Side-chain swaps in a minibinder against a plasmid stabilization protein

The target is a plasmid stabilization system protein from Pseudomonadota.

Target sequence: MAKIGFSPKSRQDLLDIGDYIAKDNRANARRFVAKLMEQCQRIGNAPMGYVSRDDLAQGLRMAALERYVIFFRVIDNTVRIERVLHGARNLPAILERDGEDSAD

Starting minibinder: DIEDAVDEALDYAFEGDRRRFARAVQRLARLYVEAGGGDPYVAEYVQEVIDDPDSVDDETLWNVLAAVVAYLRNQ

Every structure and binding effect described here is a computed prediction, not a measurement.

What happens when the binder takes D11E in helix 1, D39E in a loop and A66R in helix 4? The result is expected to be a much weaker binder, so the starting design remains the current lead. D11 forms salt bridges with target R26 and R30, D39 has no steady partner, and A66 nestles against target F6, M37 and Q41. The variant has no reliable placement on the target, and this round alone cannot say which swap is responsible.

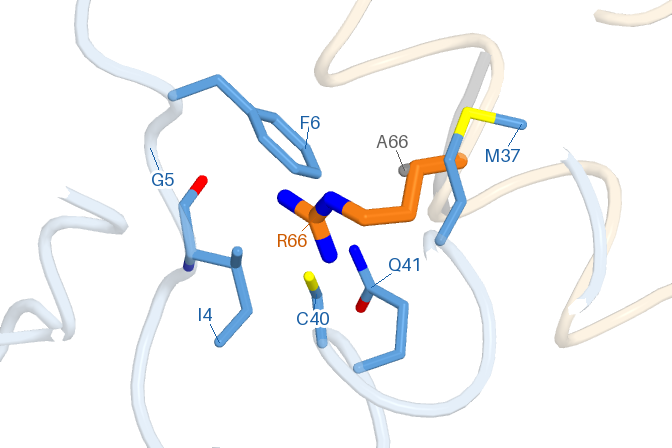
A66R is overlaid on the earlier pose near target F6, M37 and Q41, with the old side chain gray, the new one orange and target residues blue. Dashes in these pictures mark polar contacts in a single prediction; the description keeps to bonds found in a majority of the models.

Does A67V, a little extra bulk in helix 4, make a difference? Predicted binding is about the same, and the swap is not kept. Alanine and valine both just graze target Q41. Binder N63 gains a hydrogen bond to the backbone of target I4, to no evident benefit.

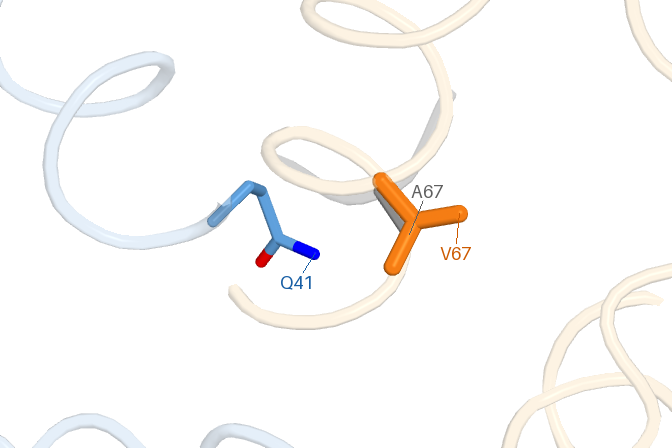
A67V is shown beside target Q41.

How about N63W, which puts a large aromatic group in the same helix? It is expected to give a much weaker binder and is dropped. The asparagine hydrogen-bonds to the backbone of F6, on a target strand, while the tryptophan variant finds no convincing fit. The bulky rings probably cannot reproduce that small polar contact.

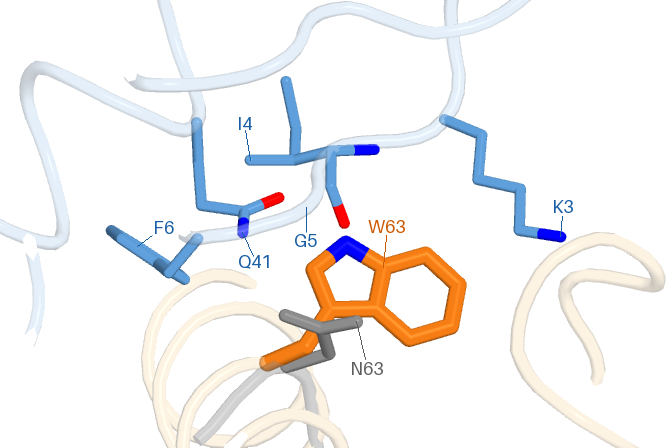
N63W is overlaid on the earlier pose near target I4, G5 and F6.

What does D7W do in helix 1? A much weaker binder is expected, so the aspartate stays. D7 lies against target R30 and forms a salt bridge with it. Tryptophan leaves the complex poorly defined, which suggests that bulk cannot replace the negative charge facing this arginine.

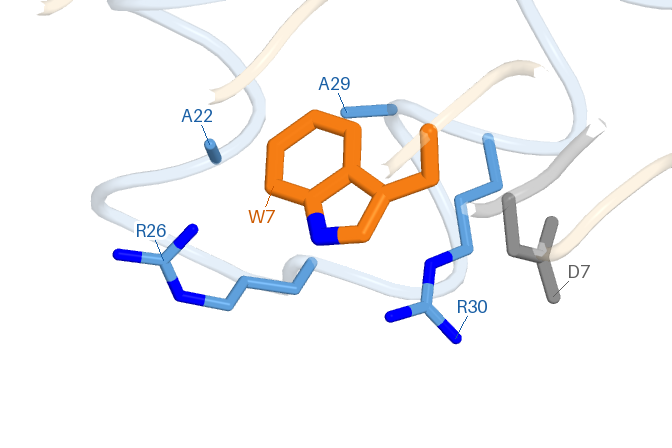
D7W is shown with target R26, A29 and R30.

What if D11E is combined with Y41D in a loop and R73E in helix 4? This variant is expected to be a far weaker binder and is set aside. In the current lead, D11 pairs with target R26 and R30, Y41 rests on target K3, and R73 forms a salt bridge with target E38. No dependable arrangement emerges after the swaps. A glutamate at 73 could repel target E38, though that swap is not tested alone.

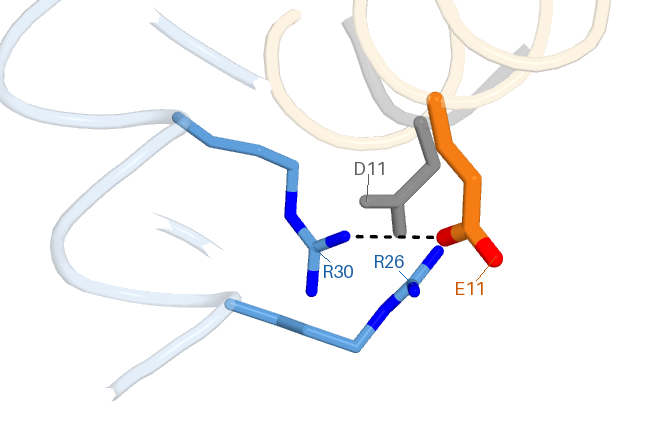
D11E is shown with target R26 and R30.

How does A66R fare by itself? It is expected to make a much weaker binder and is discarded. Alanine fits against target F6, M37 and Q41, whereas arginine leaves the binder without a clear position. A long, charged side chain probably has no room on this largely hydrophobic patch. That could account for the first round, although it does not clear the other two swaps.

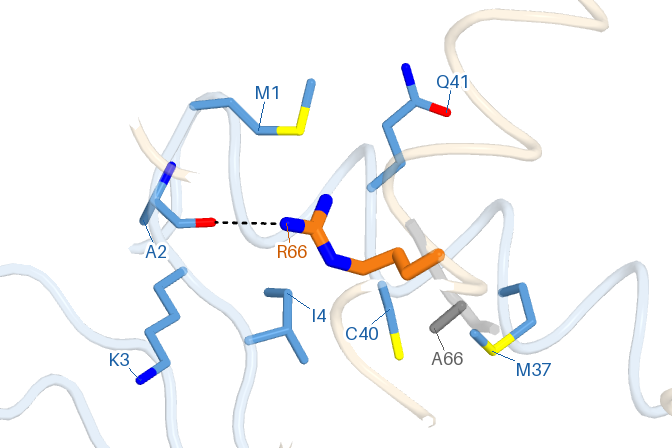
A66R is shown with target I4, M37, C40 and Q41.

What comes of removing a side chain from helix 4 with D58G? The design is expected to be a much weaker binder, and D58 is retained. Both residues only brush target R11, so the contacts do not explain the loss. Glycine's flexibility may destabilize the helix.

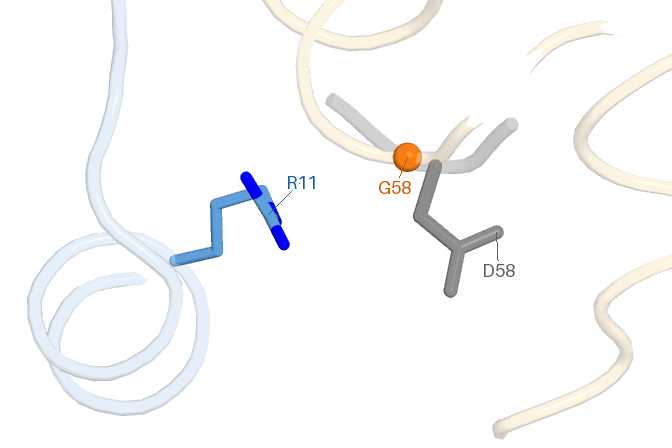
D58G is shown beside target R11.

And Y41N, which trades a ring for a small amide in the loop? This is expected to be a stronger binder, and it becomes the current lead. Like the tyrosine, the asparagine rests against target K3, but it adds a hydrogen bond to the backbone of target M1. That extra hold on the start of the target chain plausibly explains the gain.

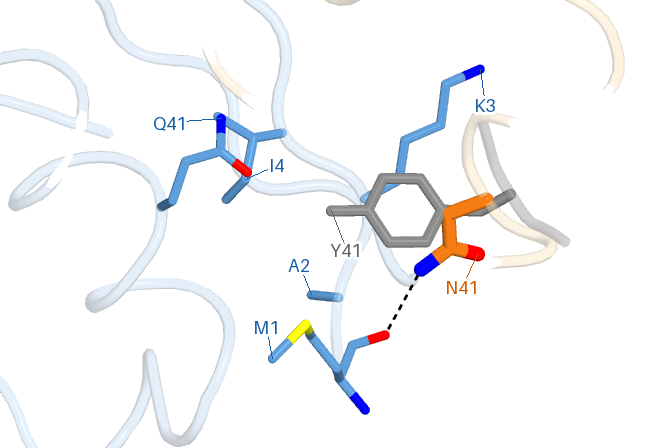
Y41N is shown with target M1, A2 and K3.

What happens with F14I, one hydrophobic residue for another in helix 1? The expectation is a much weaker binder, so F14 stays. Its ring reaches target L15, G18, A29, R30 and V33, while isoleucine keeps only L15. Elsewhere, binder L10, A13 and N63 gain contacts, but W62 loses target L14 and A66 loses target Q41. The shorter, branched side chain seems unable to fill the ring's space.

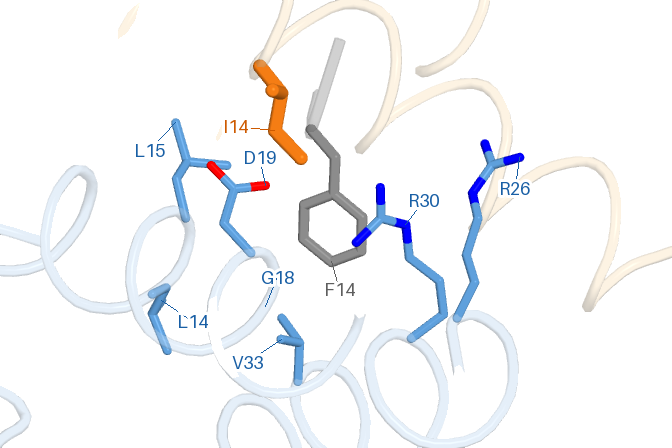
F14I is shown with target L15, G18, R30 and V33.

How does Y45E, a new negative charge in helix 3, turn out? A stronger binder is expected, and the swap joins Y41N in the current lead. The tyrosine leans on target K3 and hydrogen-bonds to it. Glutamate forms a salt bridge instead, suggesting that this lysine is better served by an opposite charge.

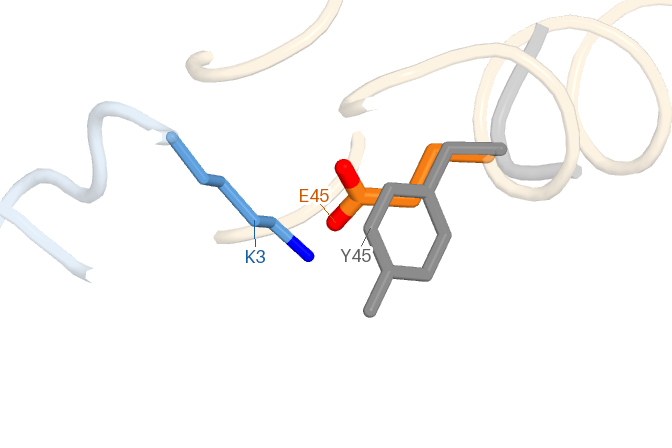
Y45E is shown beside target K3.

What about F14D in helix 1 together with E59W and A67T in helix 4? The trio is expected to yield a far weaker binder and is not kept. E59 only skims target F6 and R11, as A67 does target Q41, but F14 is closely surrounded by target residues. The variant cannot be placed with any certainty. Putting a charge in the ring's largely hydrophobic site is the likeliest cause, though the round does not isolate it.

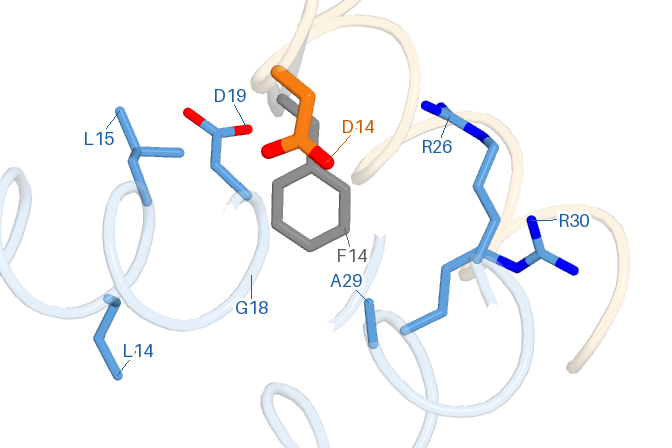
F14D is overlaid on the earlier pose near target L15, G18, A29 and R30.

How does N63F compare with the current lead? It is expected to be a much weaker binder, so N63 remains. As with tryptophan, no trustworthy complex emerges. Phenylalanine's side chain cannot make the asparagine's hydrogen bond to the backbone of target F6, and both aromatics may crowd that strand.

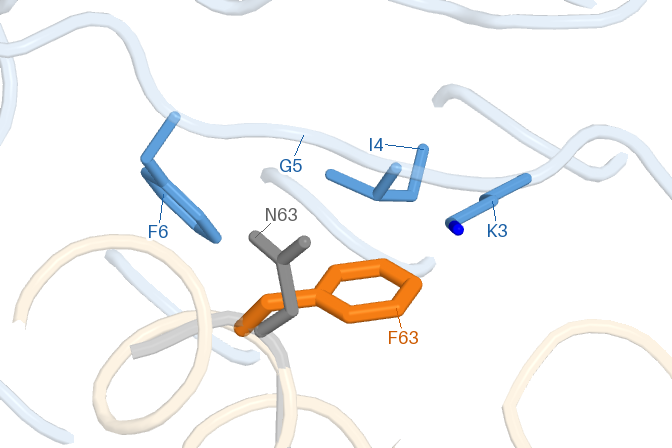
N63F is overlaid on the earlier pose near target I4, G5 and F6.

What follows from R23E in helix 2, D51R in helix 3 and V68A in helix 4? Together they are expected to make a stronger binder, and all three enter the current lead. None of these positions steadily touches the target before or after. However, binder L10 now meets target M37, and binder V69 meets target A34. The helices may settle a little differently, but no single swap can take the credit.

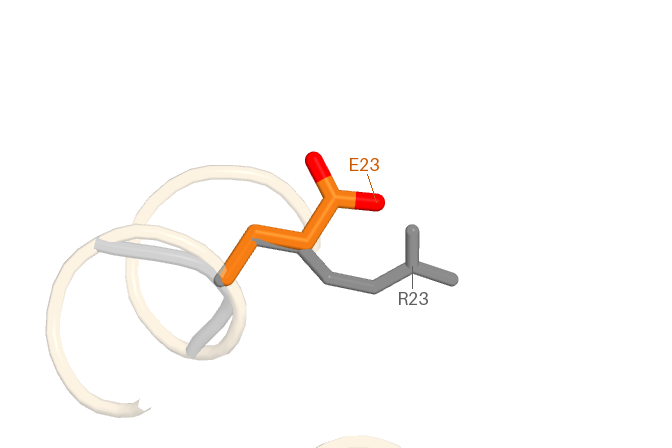
R23E is shown with no target residue close enough to draw.

What if D11Q and F14K in helix 1 arrive with W62E in helix 4? A far weaker binder is expected, and the current lead stands. The swaps remove the charge that pairs with target R26 and R30, the F14 ring, and a tryptophan lying across target R11, L14, L15 and M37. The variant has no well-defined binding position. Charges at both aromatic sites probably hurt, though the effects cannot be separated.

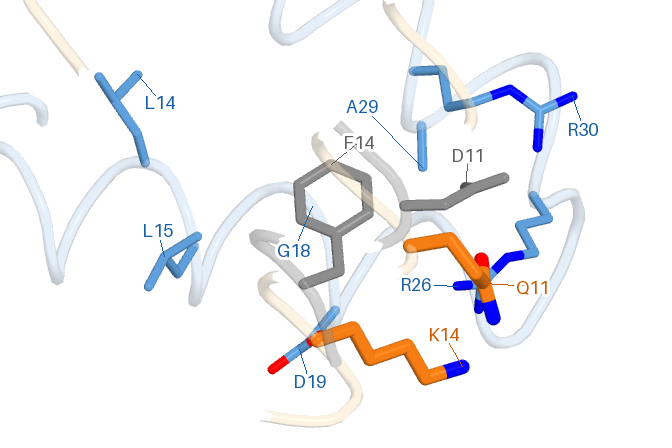
F14K and D11Q are overlaid on the earlier pose near target L15, R26 and R30.

What does W62D do as a lone swap? It is expected to produce a much weaker binder and is rejected. Tryptophan covers target R11, L14, L15 and M37, while the aspartate variant has no credible fit. A short, charged side chain probably cannot cover that mostly hydrophobic surface, even with an arginine nearby.

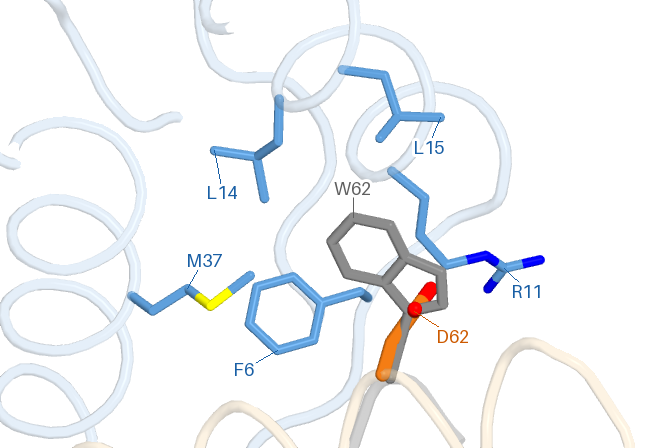
W62D is overlaid on the earlier pose near target R11, L14, L15 and M37.

How about N74Y, near the end of helix 4? The variant is expected to be a much weaker binder and is left behind. Tyrosine presses against target E38, which the asparagine hardly reaches, but binder L10 loses its contact with target M37. The added bulk may shift the binder, so that a local gain comes at a cost elsewhere.

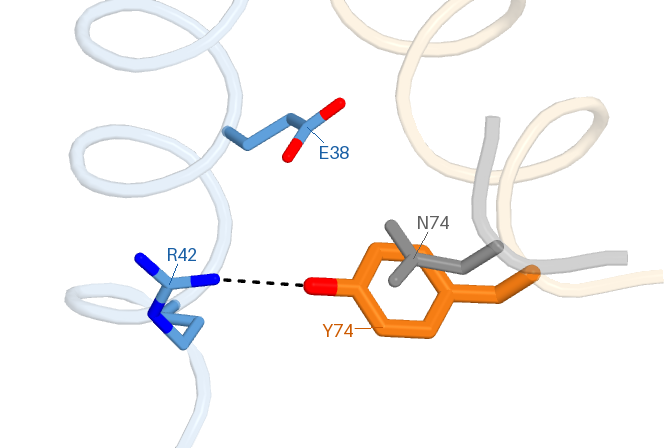
N74Y is shown with target E38 and R42.

Does E59N, which removes a charge from helix 4, change anything? It is expected to be about as strong a binder as the current lead, which is kept. Both side chains make only glancing contact with target F6 and R11, so this charge appears to contribute little.

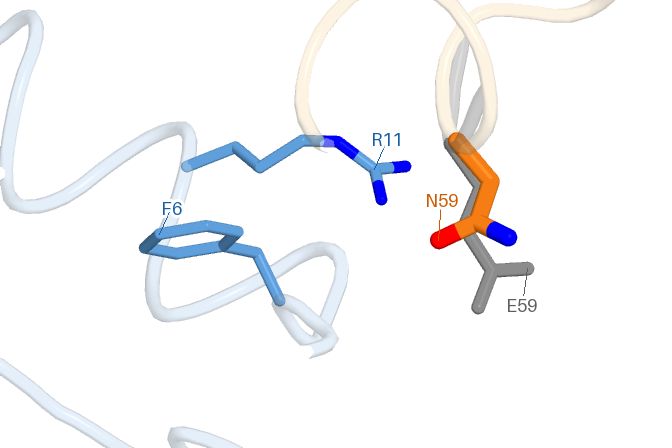
E59N is shown with target F6 and R11.

The best design overall carries R23E, Y41N, Y45E, D51R and V68A. It is expected to be a much stronger binder than the starting design, and its interface is predicted with confidence.

Final sequence: DIEDAVDEALDYAFEGDRRRFAEAVQRLARLYVEAGGGDPNVAEEVQEVIRDPDSVDDETLWNVLAAAVAYLRNQ

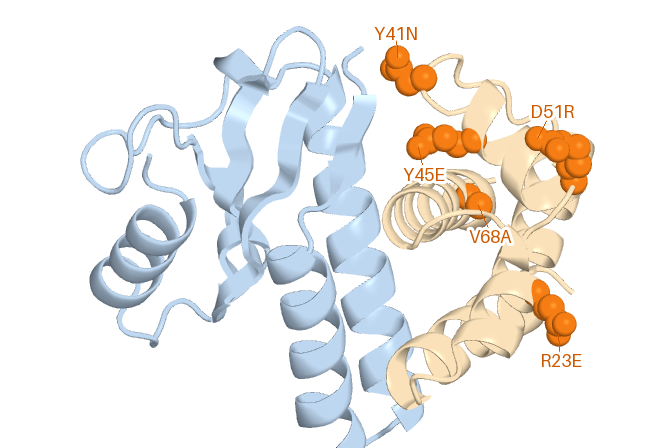
The final complex is shown with the target pale blue, the binder pale orange and side chains that differ from the start as orange spheres.

For this target, the predictions favor two aromatic anchors on the binder: F14 against target L15, G18, A29, R30 and V33, and W62 across target R11, L14, L15 and M37. They also favor a small residue at binder position 66, where alanine joins L10 and L65 around target M37. Complementary charges surround this core, with binder D7, D11 and E15 facing the target's R26 and R30 patch, and binder R73 pairing with target E38. Near target M1 and K3, a small amide at binder position 41 and an acid at 45 are preferred over tyrosines.

The predictions argue against shrinking the anchors or giving them a charge, and against tryptophan at binder position 7, glycine at 58, arginine at 66 and tyrosine at 74. They also prefer asparagine to aromatics at 63, even though its hydrogen bond is not among the final contacts. Positions with little or no target contact still deserve attention, since swaps there can move predicted binding in either direction.